Q: An arginine on a strand, with tyrosines and lysines around it, marks the binding site on this AP2/ERF domain-containing protein.

The target sequence is: MVKSIFLQDGEEIFVDDEDYERVNQYTWTKSYYRDLTKVSNKKVGSLSNFIINDHVQKYKNNDFTKRNLIKKSVLSKRGCRNTSSIYKGVSWCKTKNKWRAYITIQKKRKHLGYFNYETQAAIAYNKAVLKFANGEGYMNVLGKNNNVIEDEYKSPKFQNITRRTSGKFKGVRYHKRDKLYYSTLYINNKLFYIGANKNKDKAALMYNKSIQYIDSDAILNDVPMTDELKEFIDNWEIPERIKALKEGADNE

The starting 68-residue minibinder is: QSPVDLPGPMFAKLTKKQKQELNAIAQRYEDEKKTSDDLYEAEDQFEEALDRFFDRVFNGGDDDDDDQ

How do they meet?

A: All structures and outcomes here are a model's predictions, plausible but untested by experiment. The binder's second helix lies against that arginine, target R173, while its first helix reaches target Y186. A short binder strand and its flanking loops cover target K190, L191 and Y193.

Q: What comes of the first step, E48→W with L50→S?

A: It comes out behind in the prediction. In the starting design's second helix, E48 forms a salt bridge with target R164 and L50 rests against target R173. The variant cannot be placed reliably, so its contacts are unknown, and neither edit can be blamed alone.

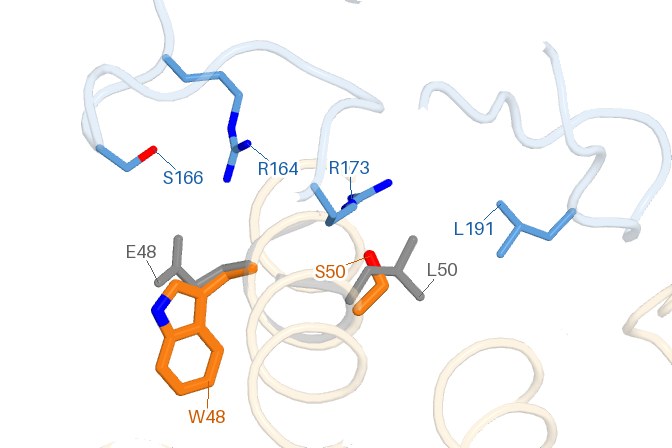
E48→W and L50→S near target R164, S166, R173 and L191, with old side chains gray, new ones orange and target residues blue. These views use one predicted model apiece and draw its polar contacts as dashes; some don't hold up in repeat predictions, and the text doesn't count them.

Q: What about P7→Y with F58→W?

A: The modelled interface improves greatly, and this becomes the baseline for further edits. On the binder strand, P7 only grazes target L191. In the shifted pose, Y7 lies against target K190 and F192 and forms backbone hydrogen bonds with L191 and Y193. In the second helix, W58 keeps the phenylalanine's contacts with target H175 and Y182 and adds R173 and Y174. Replacing proline frees a backbone NH for strand pairing, and tryptophan offers a broader ring, so either may contribute.

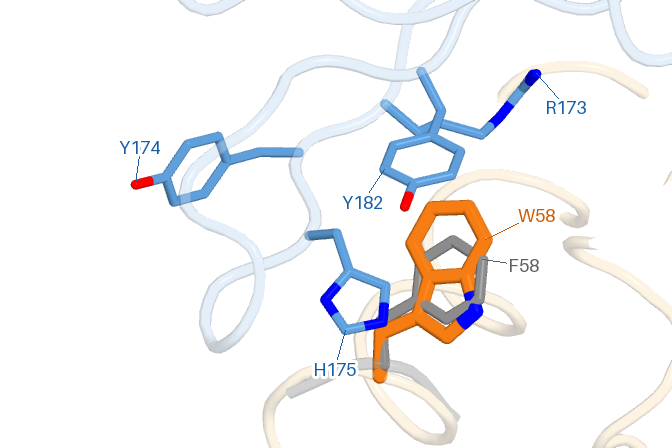
F58→W beside target R173, Y174, H175 and Y182.

Q: And F11→I with L50→W?

A: That step falls far behind in the prediction. The baseline's loop residue F11 touches target L191, and L50 touches target R173, but the variant has no dependable pose. Tryptophan may be too bulky there, though the loss of F11's ring could also matter.

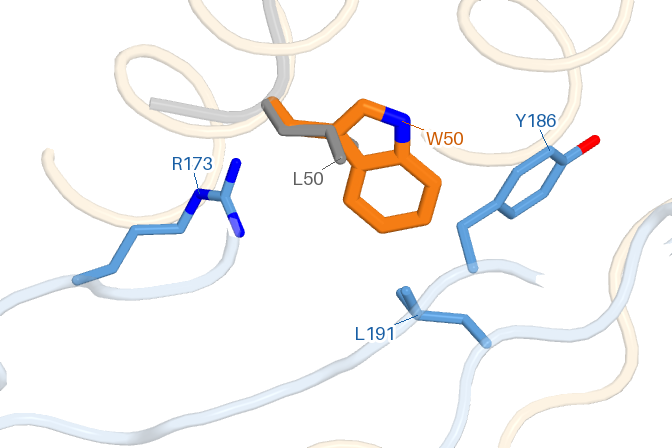
L50→W with target R173, Y186 and L191.

Q: How do D5→P and L22→E fare?

A: The modelled interface deteriorates sharply. Binder D5 pairs its backbone with target N189 and L191 and leans on K190, whereas P5 holds no lasting contact. Its neighbours lose contacts too as the pose moves, which suggests that proline disrupts strand pairing. In the first helix, L22 hardly reaches target L191, while E22 presses a charged side chain against that hydrophobic residue, another possible cost.

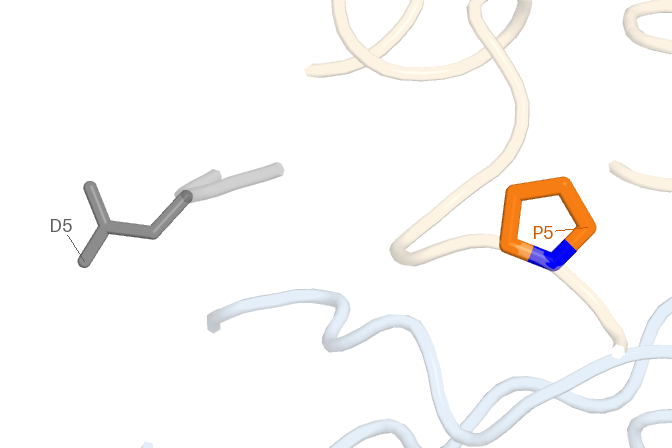
D5→P, with no target residue near enough to be drawn.

Q: What does D51→L do alone?

A: It puts the design far behind in the prediction. From the second helix, D51 forms salt bridges with target R164, K168 and R173; leucine merely touches K168. The shifted binder gains contacts through E43 and E48, but these apparently cannot replace an acid within this basic patch.

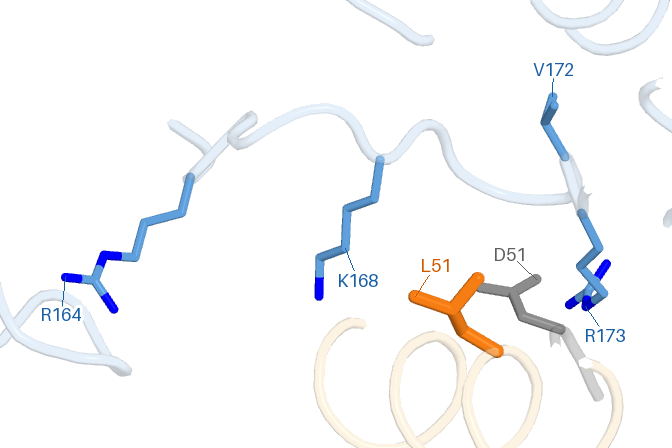
D51→L among target R164, K168, V172 and R173.

Q: And D5→F?

A: This comes out ahead in the prediction and becomes the baseline. Like aspartate, F5 pairs its backbone with target N189 and L191 and rests on K190. The pose shifts and some contacts elsewhere disappear, so the contacts do not explain the gain.

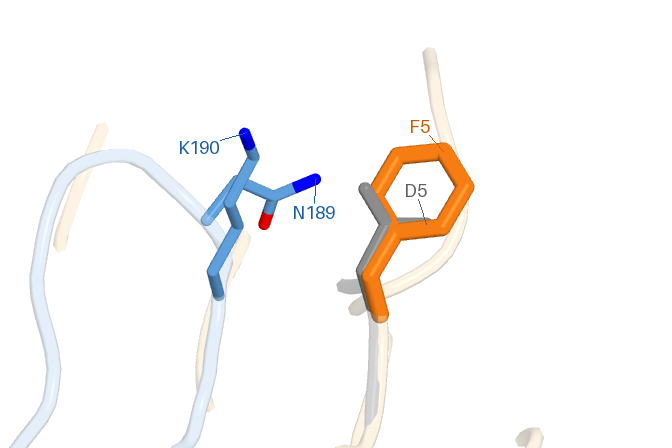
D5→F next to target N189 and K190.

Q: What follows from F5→E with Y40→V?

A: The modelled interface improves, and both edits are carried forward. E5 retains the same strand contacts, and its charge may suit target K190. In the second helix, Y40 lies against target I219, which the smaller valine only brushes. Which edit supplies the benefit is unresolved.

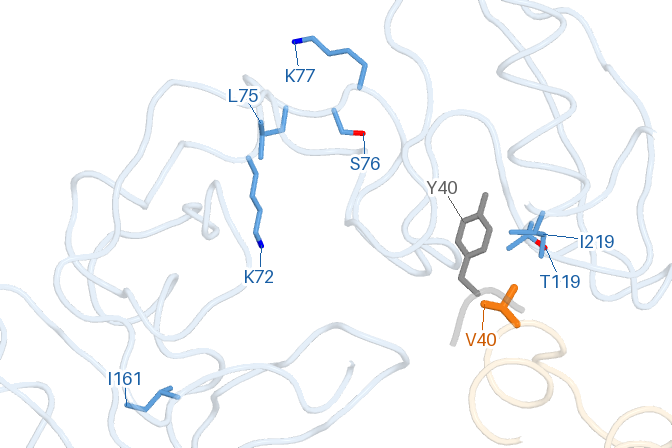
Y40→V with target residues including I161 and I219.

Q: How about V4→N with Y7→I?

A: The pair lands far behind in the prediction. Binder V4, just before the strand, sits against target N189 and K190, while asparagine only skims Y186 and N189. I7 preserves the backbone pairing and the contact with target F192 but loses K190. Binder S2 and E5 also lose hydrogen bonds to target N189, suggesting that this whole stretch loosens.

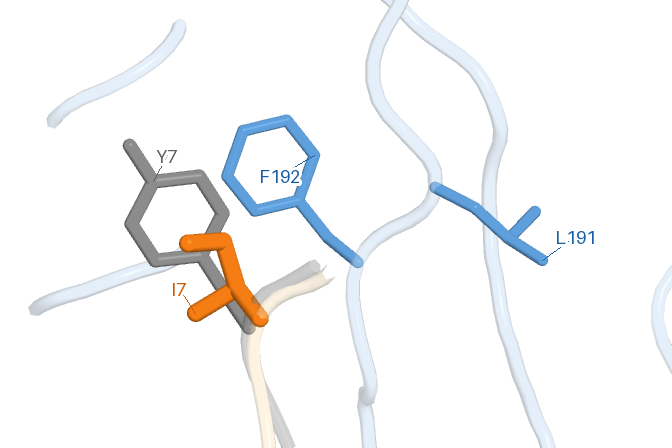
Y7→I beside target L191 and F192.

Q: What happens with L6→M?

A: The modelled interface deteriorates. On the binder strand, L6 nestles against target L191, which methionine scarcely reaches in the shifted pose. Branched leucine probably fits that surface better.

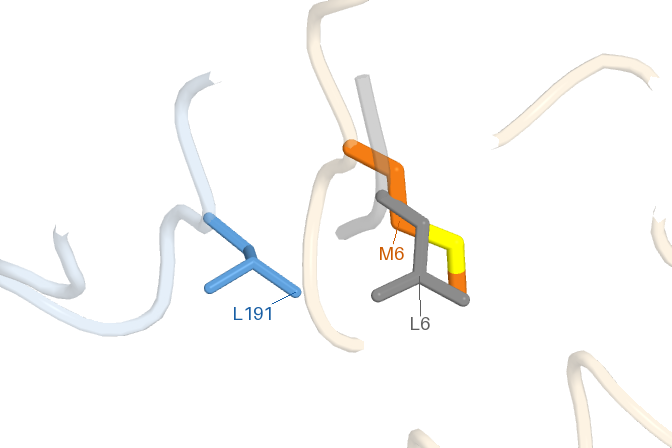
L6→M with target L191.

Q: And F11→I with D63→E?

A: This step comes out behind in the prediction. I11 still touches target L191, and neither acid at position 63 in the binder's tail has a stable contact. As the pose shifts, binder E5 gains a salt bridge to target K190, but E30 loses its packing against target Y186 and E47 its backbone hydrogen bond to target R173. The cost may therefore be indirect.

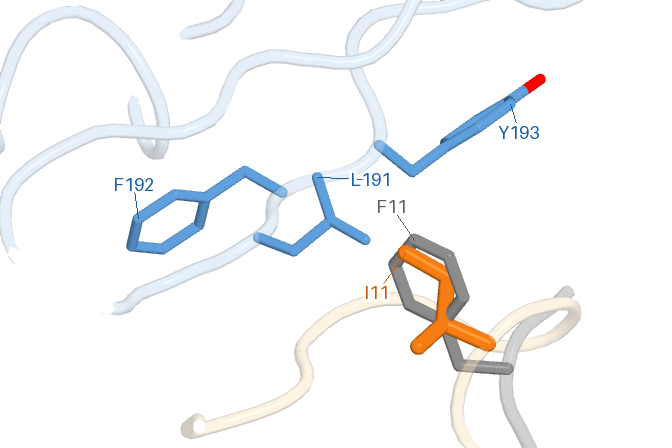
F11→I near target L191, F192 and Y193.

Q: Where do E47→Q and F54→L leave the design?

A: Far behind the baseline in the prediction. Both sit in the second helix. E47 has a salt bridge and a backbone hydrogen bond with target R173 and also bonds to the backbone of G171. Glutamine still touches target K170, but its only polar link is a hydrogen bond to R173. F54 spans target R173 and L191, while leucine reaches just R173. Lost charge and reduced coverage are both plausible causes.

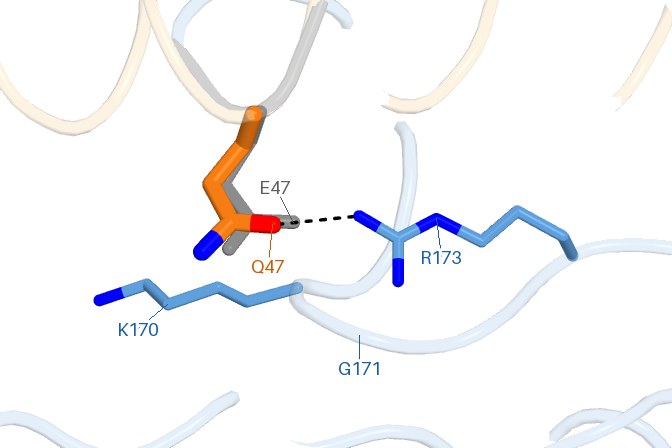
E47→Q beside target K170, G171 and R173.

Q: What of M10→P with A12→E?

A: The prediction is about level, and the baseline stays. In the loop after the binder strand, proline contacts target Y182 and Y193 just as methionine does, and position 12 has no steady partner either way. Binder F11 gains contacts while E30 loses packing against target Y186, changes that may offset each other.

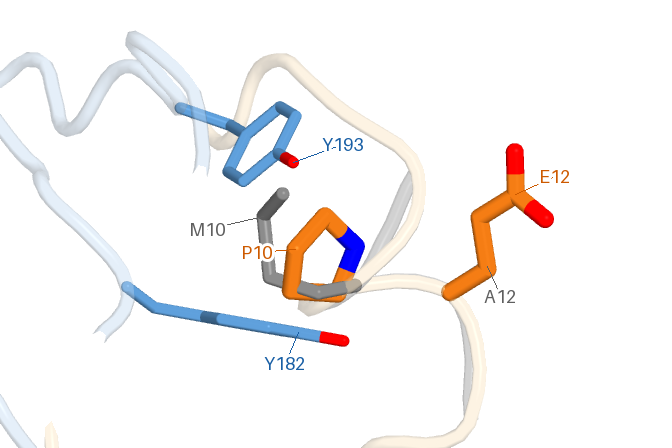
M10→P and A12→E with target Y182 and Y193.

Q: How does Y7→A turn out?

A: The modelled interface deteriorates greatly. Alanine keeps the backbone bonds to target L191 and Y193 and still touches F192, but like isoleucine it misses K190. Strand pairing alone thus seems insufficient, and the reach of the tyrosine side chain probably matters.

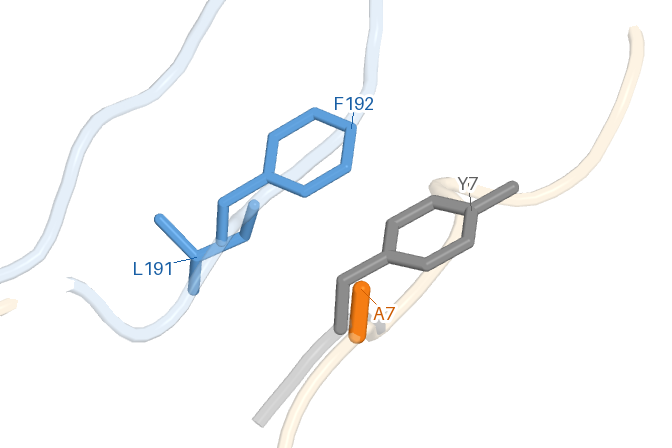
Y7→A next to target L191 and F192.

Q: And D51→W with W58→V?

A: They come out far behind in the prediction. Binder position 51 trades its salt bridge with target R173 for contact with K168, much as it does with leucine. V58 retains target H175 but loses R173 and Y182, and binder E47 loses its backbone bond to R173. Both edits strip partners from the arginine, which may explain the drop.

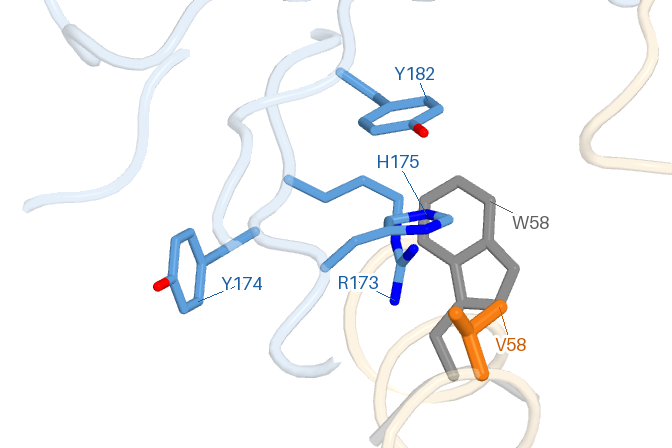
W58→V with target R173, Y174, H175 and Y182.

Q: What about F54→Y with D63→E?

A: The modelled interface deteriorates. Y54 stays on target R173 but gives up phenylalanine's contact with L191, while binder position 63 again has no lasting partner. The added hydroxyl may sit poorly near that leucine, though this step does not isolate it.

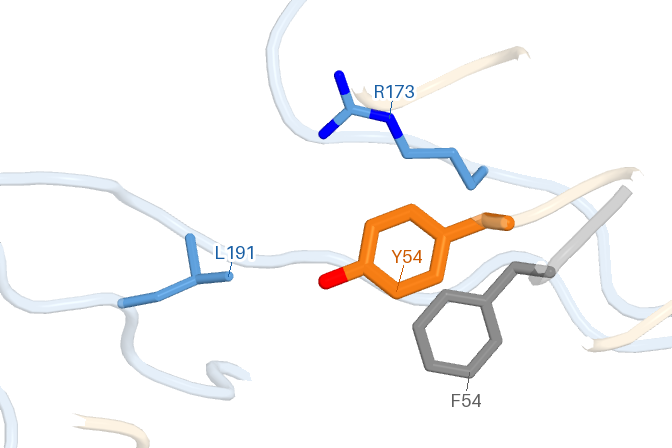
F54→Y beside target R173 and L191.

Q: Which design is best overall?

A: The one carrying D5→E, P7→Y, Y40→V and F58→W. It comes out far ahead of the start, with a confidently predicted interface.

Its sequence is: QSPVELYGPMFAKLTKKQKQELNAIAQRYEDEKKTSDDLVEAEDQFEEALDRFFDRVWNGGDDDDDDQ

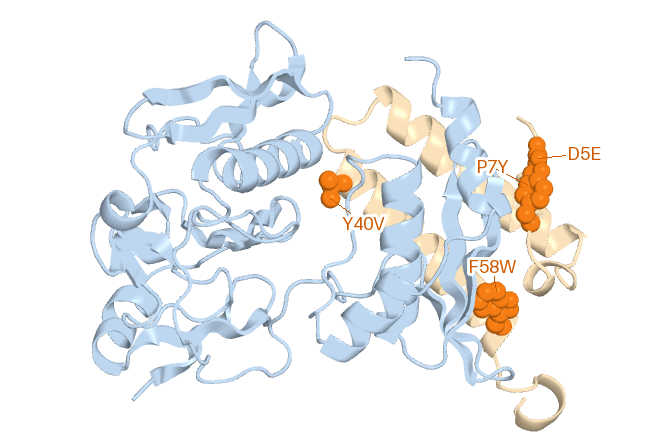
The final complex, with the target pale blue, the binder pale orange and side chains that differ from the start as orange spheres.

Q: So what does this target want from a binder?

A: The predictions favor a binder strand paired with target N189, L191 and Y193, carrying leucine at 6 and tyrosine at 7. Position 5 accepts acidic or aromatic side chains that preserve the pairing. Around target R173, they favor acids at binder positions 47 and 51, with L50, F54 and W58 supplying hydrophobic surface. Binder F11 helps cover target L191, while Y29, E30 and F46 meet target Y186.

They argue against methionine at binder position 6, alanine at 7 and a hydrophobic residue at 51. Proline at 5, a neutral residue at 47, smaller side chains at 11, 54 or 58, and serine or tryptophan at 50 also look best avoided, though that evidence comes only from paired edits.